Client: Which surface does this nanobody cover? The target is a DUF465 domain-containing protein from Acidobacteriota.

Target sequence: MMREPMVQEGFEISPRFRRSIEERIARLEEGADFDEAQLQFLTDQDHIRRQVRLVAVERAEALRMRLFLDRAGTRLPRPLIALDKKIS

Starting nanobody, numbered sequentially like the target: QVQLVESGGGSVQAGGSLRLSCAASGSIGDIGHMGWYRQAPGKQRELVAAIRDDGTTFYADFVKGRFTISRDNAKNTVYLQMNSLKPEDTAVYYCKASVLKVDGTARYEDYWGQGTQVTVSS

A model of the two together, with the target as the first chain:
Amino acid sequence: MMREPMVQEGFEISPRFRRSIEERIARLEEGADFDEAQLQFLTDQDHIRRQVRLVAVERAEALRMRLFLDRAGTRLPRPLIALDKKIS
Amino acid sequence: QVQLVESGGGSVQAGGSLRLSCAASGSIGDIGHMGWYRQAPGKQRELVAAIRDDGTTFYADFVKGRFTISRDNAKNTVYLQMNSLKPEDTAVYYCKASVLKVDGTARYEDYWGQGTQVTVSS
Repeated sequence: MMREPMVQEGFEISPRFRRSIEERIARLEEGADFDEAQLQFLTDQDHIRRQVRLVAVERAEALRMRLFLDRAGTRLPRPLIALDKKIS
Repeated sequence: QVQLVESGGGSVQAGGSLRLSCAASGSIGDIGHMGWYRQAPGKQRELVAAIRDDGTTFYADFVKGRFTISRDNAKNTVYLQMNSLKPEDTAVYYCKASVLKVDGTARYEDYWGQGTQVTVSS
């Protein structure tokens, strides 16, 4: 954005709620990484297929949650742009 | 700091059973998954079984129903019941746990035990 005041689009969430979502994403990503690493130890084709789909589902869910966080503003102590500051 | 301590290894004849235990202690945040890996001489370390905090389990295909992983979340302990043991199961067995850092970061880190020897003689 230019040096002009920045307008935040979407909605805002508390830092506590943002952290809770970040922790849930971390659990999904840890699980997906672990499930993906297990593929090298599988030889049954049906088992491999189920595992690949499981990983895909976990990663898709984590992505949806990340996109939610990207759209949400955070109620952080940042200075408001001085909207009543006038240029004469 | 987190420590993982394995126990229950030893020597057994083929067809026998052993039960491995691994207890996590120290400054523990949430534990995600716990699991067992093994490494035989001259081979790469390989996954044997793993279990998540929700009870979901994974077994390598070579296990073929012979081993059962379980966990007691109250004791931060994972178990591996090994039945119908074969000489090819001879290896050092390592416990692994994924632990959420207590310093407030949203990140899991892996911790490993020291290993316990399992020897299966024919």

Consultant: A helical face, where the target's charged E22, R27 and E30 lead toward F34, Q38 and F41. Every structure and outcome here is a computed prediction, with no binding measurements behind it.

Client: Does H33G/R52L/A106H make it a weaker binder?

Consultant: Yes, weaker in the prediction. Binder H33 loses its hydrogen bond to target E30, R52 can no longer pair with target E58, and A106 grows beside target E22. No reliable placement emerges, so the cause is unclear.

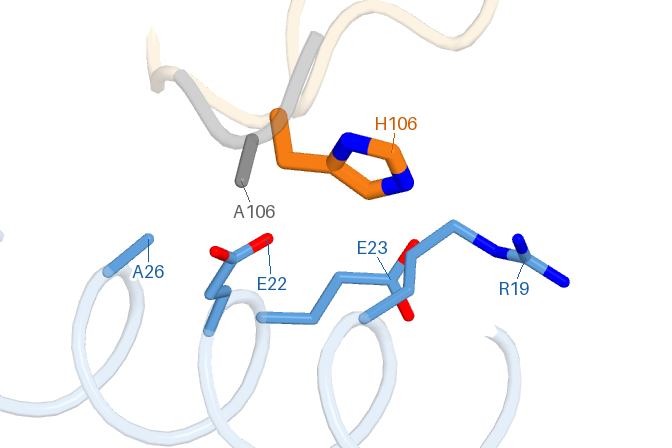
A106H overlaid on the parent's pose near target R19, E22, E23 and A26, with the old side chain gray, the new orange and target residues blue. The close-ups each come from a single predicted structure, whose polar contacts are dashed; the description keeps to bonds found in a majority of the models.

Client: Tell me what H33Y/S98I does to affinity.

Consultant: Lowers it sharply, as modelled. The parent's H33, in CDR1, and S98, in CDR3, both hydrogen-bond to target E30. Bulkier, greasier replacements may suit that carboxylate poorly, though the candidate's pose is uncertain.

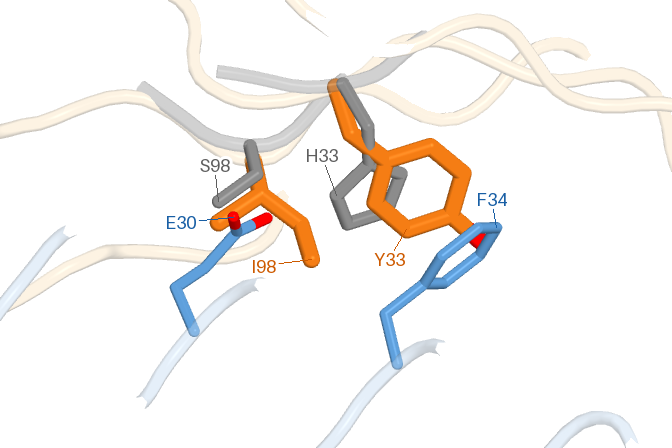
H33Y/S98I overlaid on the parent's pose near target E30 and F34.

Client: How's binding affected by H33N/F58K?

Consultant: Negatively, by prediction, with no dependable pose. Binder H33 and F58 both lie against target F34, so removing their rings probably leaves its nonpolar surface poorly covered.

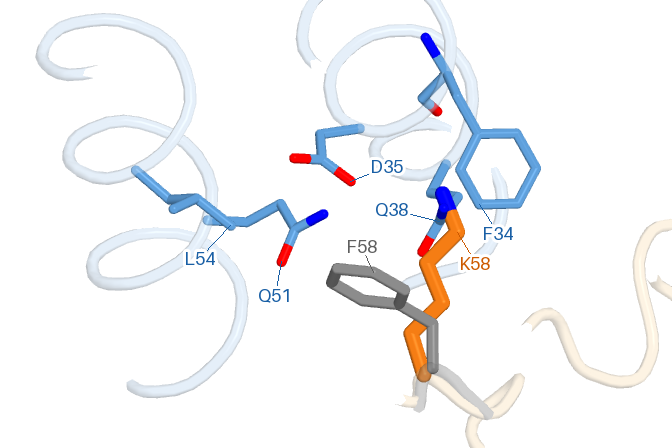
F58K overlaid on the parent's pose near target F34 and Q38.

Client: If we swap in R52N/F58P/Y108R, does it hold on differently?

Consultant: Yes, it is predicted to lose hold badly, and its placement is unresolved. Binder R52 loses its charge, proline may distort the strand at 58, and arginine replaces a tyrosine that hydrogen-bonds to the positive target R27. Any could contribute.

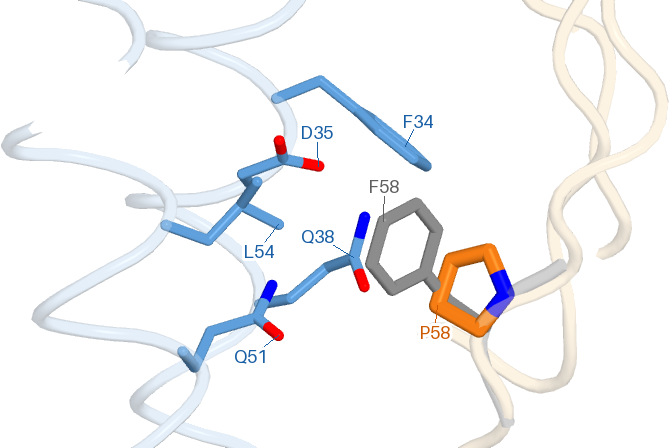
F58P overlaid on the parent's pose near target F34 and Q38.

Client: In which direction does A50E/R52Y/D53N push binding?

Consultant: Downward, in the model, without a trustworthy pose. These CDR2 mutations remove the charges pairing with target E58 and R27, and put an acid where alanine meets target F34, plausibly an awkward neighbour.

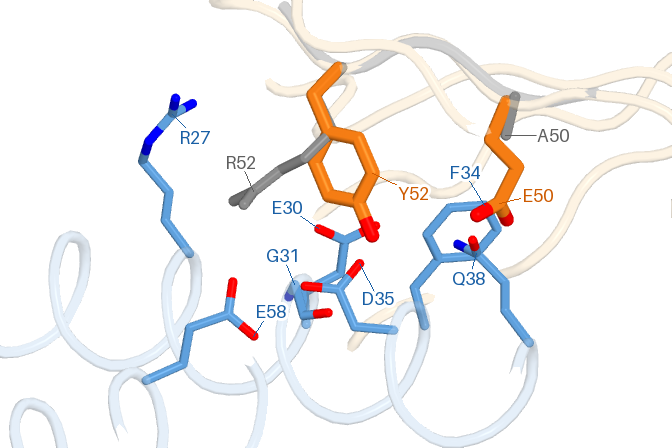
R52Y and A50E overlaid on the parent's pose near target F34, D35 and E58.

Client: Does D53S/F58V/Y59S weaken binding?

Consultant: No, predicted binding is about unchanged. Binder S53 only grazes target R27, S59 makes no steady contact, and D61 loses a hydrogen bond to target T43. Valine still covers target F34 and Q38, suggesting a smaller hydrophobe can serve at 58. We keep the parent.

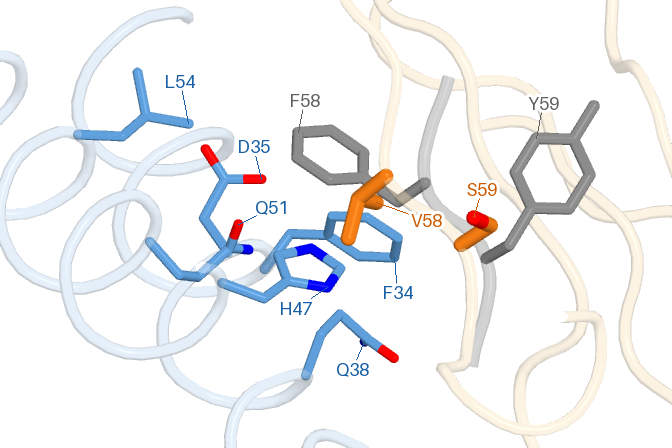
F58V/Y59S near target F34, Q38 and H47.

Client: Tell me what F58H alone does to affinity.

Consultant: Lowers it, the model predicts, and the pose becomes doubtful. Histidine is aromatic but polar, so target F34 and Q38 seem to favor a nonpolar partner over just any ring.

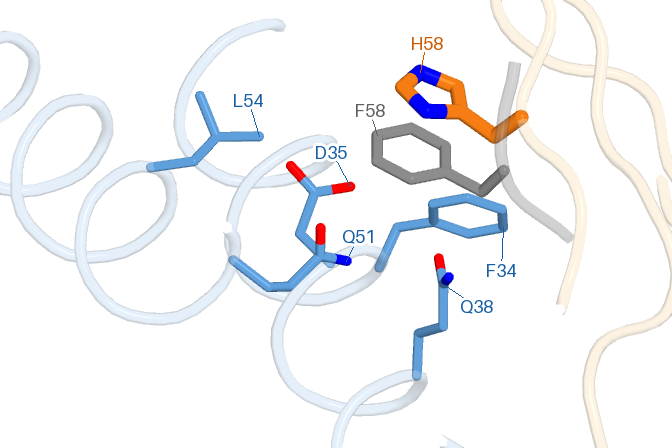
F58H near target F34 and Q38.

Client: How's binding affected by Y59F/S98D/Y108W?

Consultant: Very negatively, as computed, with no clear placement. Binder Y59 is peripheral, but aspartate at 98 could repel target E30, and tryptophan lacks the hydroxyl that Y108 can offer target R27.

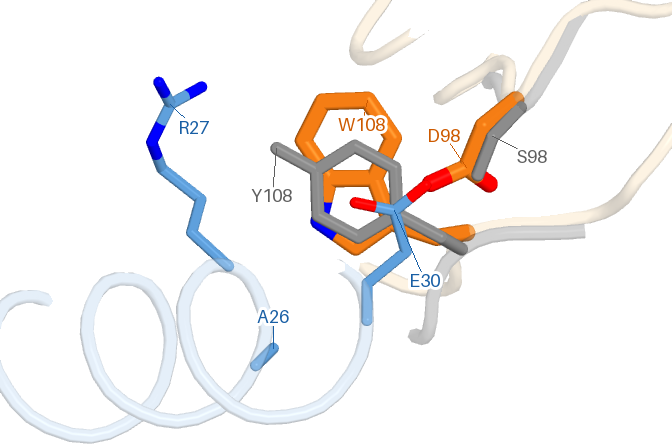
Y108W and S98D overlaid on the parent's pose near target A26, R27 and E30.

Client: With R52N/D53F, does it hold on differently?

Consultant: Yes, its predicted hold is far weaker and its pose unsettled. The salt bridges to target E58 and R27 both become impossible. The earlier candidate carrying D53S is tolerated, so I suspect the lost arginine or the added bulk.

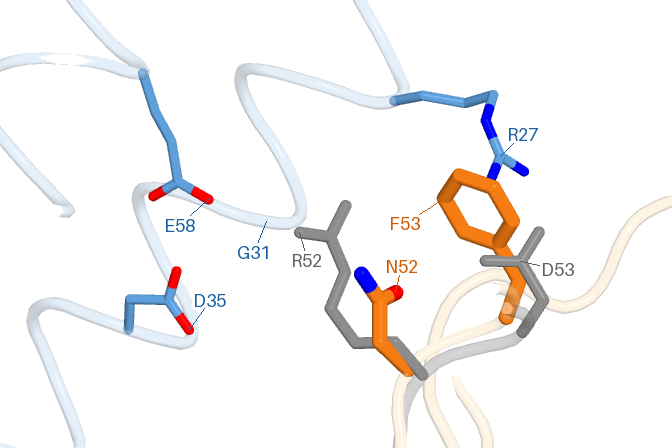
R52N/D53F overlaid on the parent's pose near target R27 and E58.

Client: In which direction does Y59W push binding?

Consultant: Upward, by prediction, making this the new parent. Tyrosine skims target L42 and H47, and tryptophan only skims F41, so direct contact hardly explains it. Elsewhere, binder R52 leaves target E58 for E30 and F34, and H33 gains a backbone hydrogen bond to target E30, while some framework packing goes. That rearrangement may be the benefit.

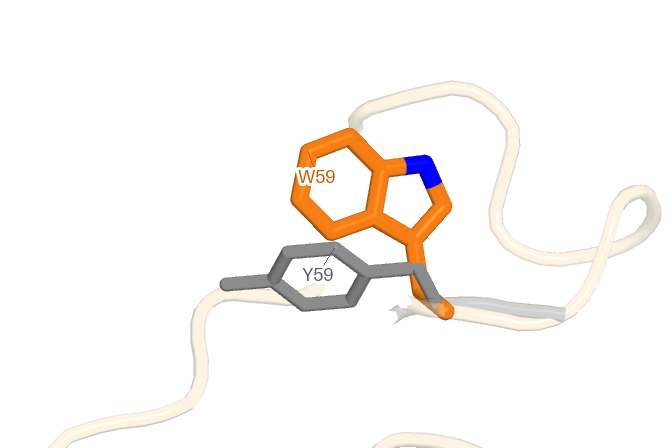
Y59W with the old binder laid onto the new pose and no target residue close enough to draw.

Client: Does L100M/T105V make it weaker?

Consultant: No, stronger in the model, and both carry forward. In CDR3, methionine keeps leucine's contact with target E23 and reaches R27. Valine rests against target E22, whereas threonine only brushes R19. Both plausibly cover the carbon stems of charged side chains. Binder R52 also switches from target E30 to D35, as S98 bonds to E30.

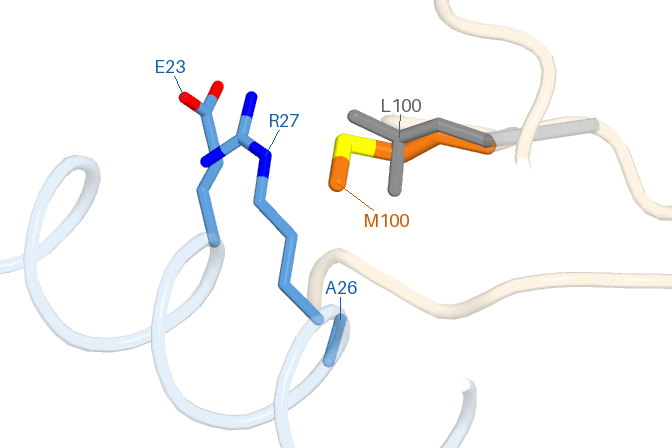
L100M near target E23, A26 and R27.

Client: Tell me what W59D/S98K/V102L does to affinity.

Consultant: Raises it, as predicted, giving our next parent. Lysine at 98 trades serine's hydrogen bond for a salt bridge to target D33 while still lying along E30. Binder H33 also reaches target D33, and D53 pairs with target R27. Positions 59 and 102 contribute little or no contact. Lysine suits this acidic patch, but its effect isn't isolated.

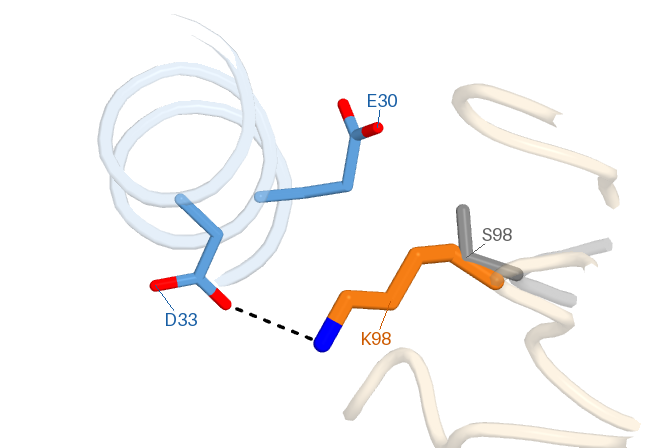
S98K near target E30 and D33.

Client: How's binding affected by I51F?

Consultant: Very negatively, in the prediction. The binder's isoleucine only grazes target F34, and phenylalanine makes no steady contact. The pose shifts: K98 gains a bridge to target E30, but H33 loses its backbone bond there and T56 leaves target F34. The larger ring may disturb CDR2's shape.

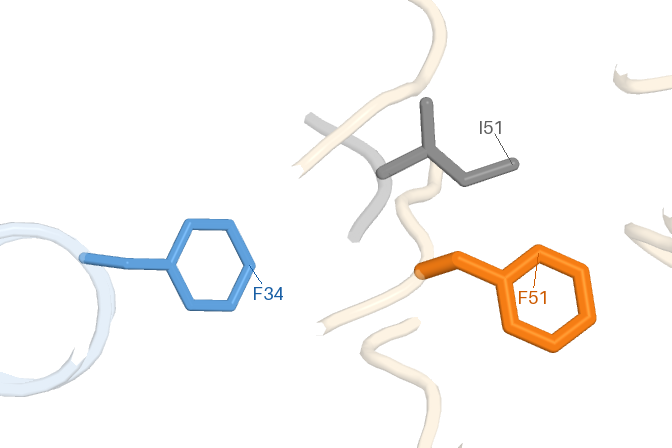
I51F near target F34.

Client: With I31D/F58E, does it hold on differently?

Consultant: Yes, it is expected to lose much of its hold, with no credible pose. Binder I31 is marginal, near target R27, but F58 now spans target F34, A37, Q38 and F41. A carboxylate likely fits that largely nonpolar patch badly.

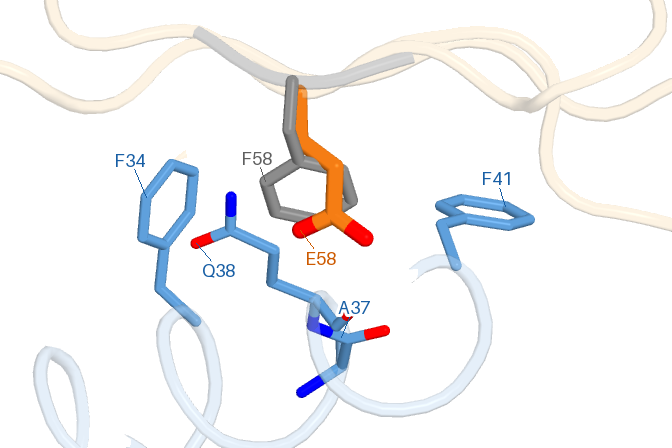
F58E overlaid on the parent's pose near target F34, A37, Q38 and F41.

Client: In which direction does G32L/I51V/A106G push binding?

Consultant: Steeply downward, as modelled. Leucine adds contact with target R27 and E30, but valine loses touch with F34, and glycine gives up alanine's packing against target R19, E22 and E23. The binder shifts and H33 loses contacts with target E30 and D33, perhaps through crowding at 32.

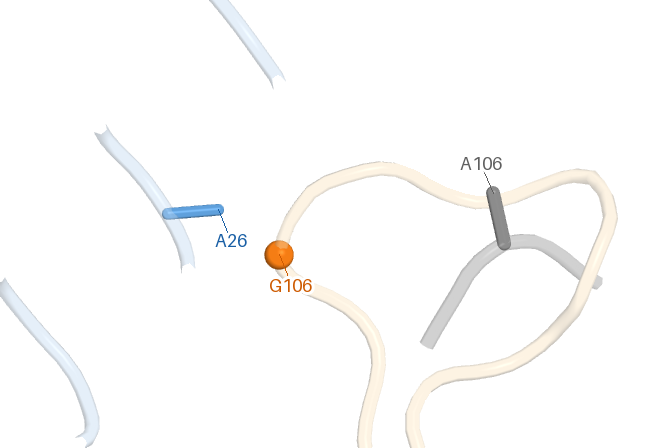
A106G near target A26, with the old binder laid onto the new pose.

Client: Does F58R/D59G weaken binding?

Consultant: Yes, the prediction is weaker. Binder G59 stays peripheral. Arginine at 58 bridges to target D35 and retains F34 and Q38, but loses A37 and F41. Binder R52 moves from target D35 to E30, close to the like-charged R27, so the new bridge seems to displace an existing one.

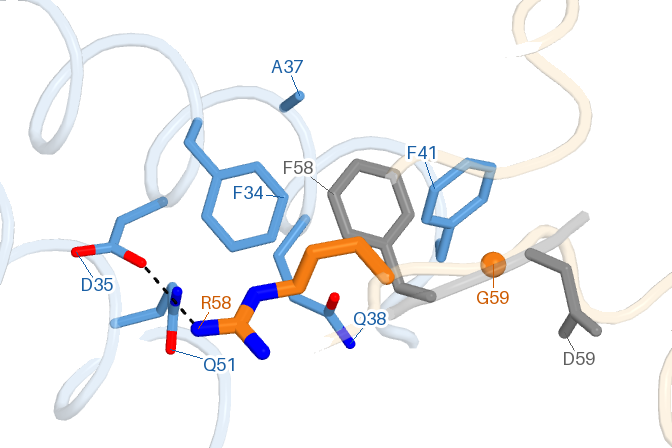
F58R/D59G near target F34, D35, Q38 and F41.

Client: Tell me what G32D/T56S/Y108F does to affinity.

Consultant: Lowers it greatly, by prediction. Binder D32 pairs with target R27, but D30 loses that pairing. S56 lets go of target F34, and F108 keeps target A26 and E30 but not R27. The pose shifts, and binder H33 loses its hydrogen bonds to target E30. No single mutation can be blamed.

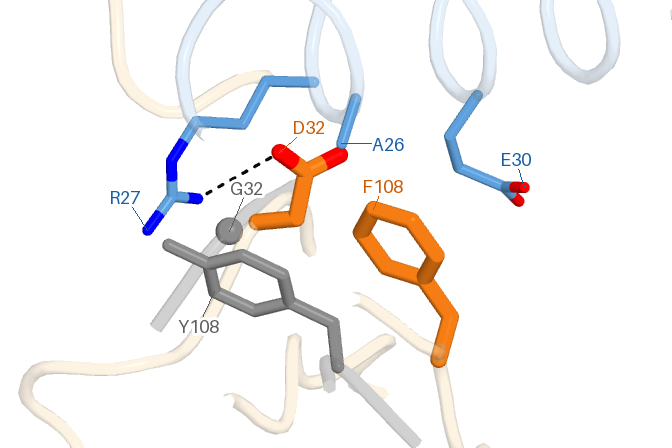
Y108F and G32D near target A26, R27 and E30, with the old binder laid onto the new pose.

Client: Which design is best overall?

Consultant: The one carrying Y59D/S98K/L100M/V102L/T105V, predicted to bind far better than the start, with a confidently modelled interface.

Final sequence: QVQLVESGGGSVQAGGSLRLSCAASGSIGDIGHMGWYRQAPGKQRELVAAIRDDGTTFDADFVKGRFTISRDNAKNTVYLQMNSLKPEDTAVYYCKAKVMKLDGVARYEDYWGQGTQVTVSS

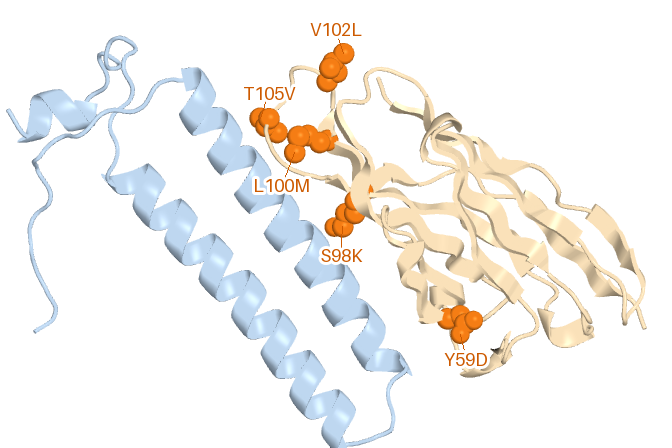
The final complex, with the target pale blue, the binder pale orange and side chains differing from the start as orange spheres.

Client: What does this target want from a binder?

Consultant: The predictions favor nonpolar cover for target F34 through F41, centred on binder F58 and supported by L47, A50, T56 and A60. They favor H33 hydrogen-bonding to target E30, with matched charges around it: binder K98 for target D33, R52 for target D35, and D30 and D53 for target R27. Binder M100, A106 and Y108 supply packing along target R19 to E30.

They disfavor polar or charged residues at binder 58 and a bulky ring at 51. More tentatively, since those mutations come in groups, avoid replacing binder H33, R52 or Y108, or enlarging G32. A new salt bridge appears to offer little when it displaces another or shifts the pose.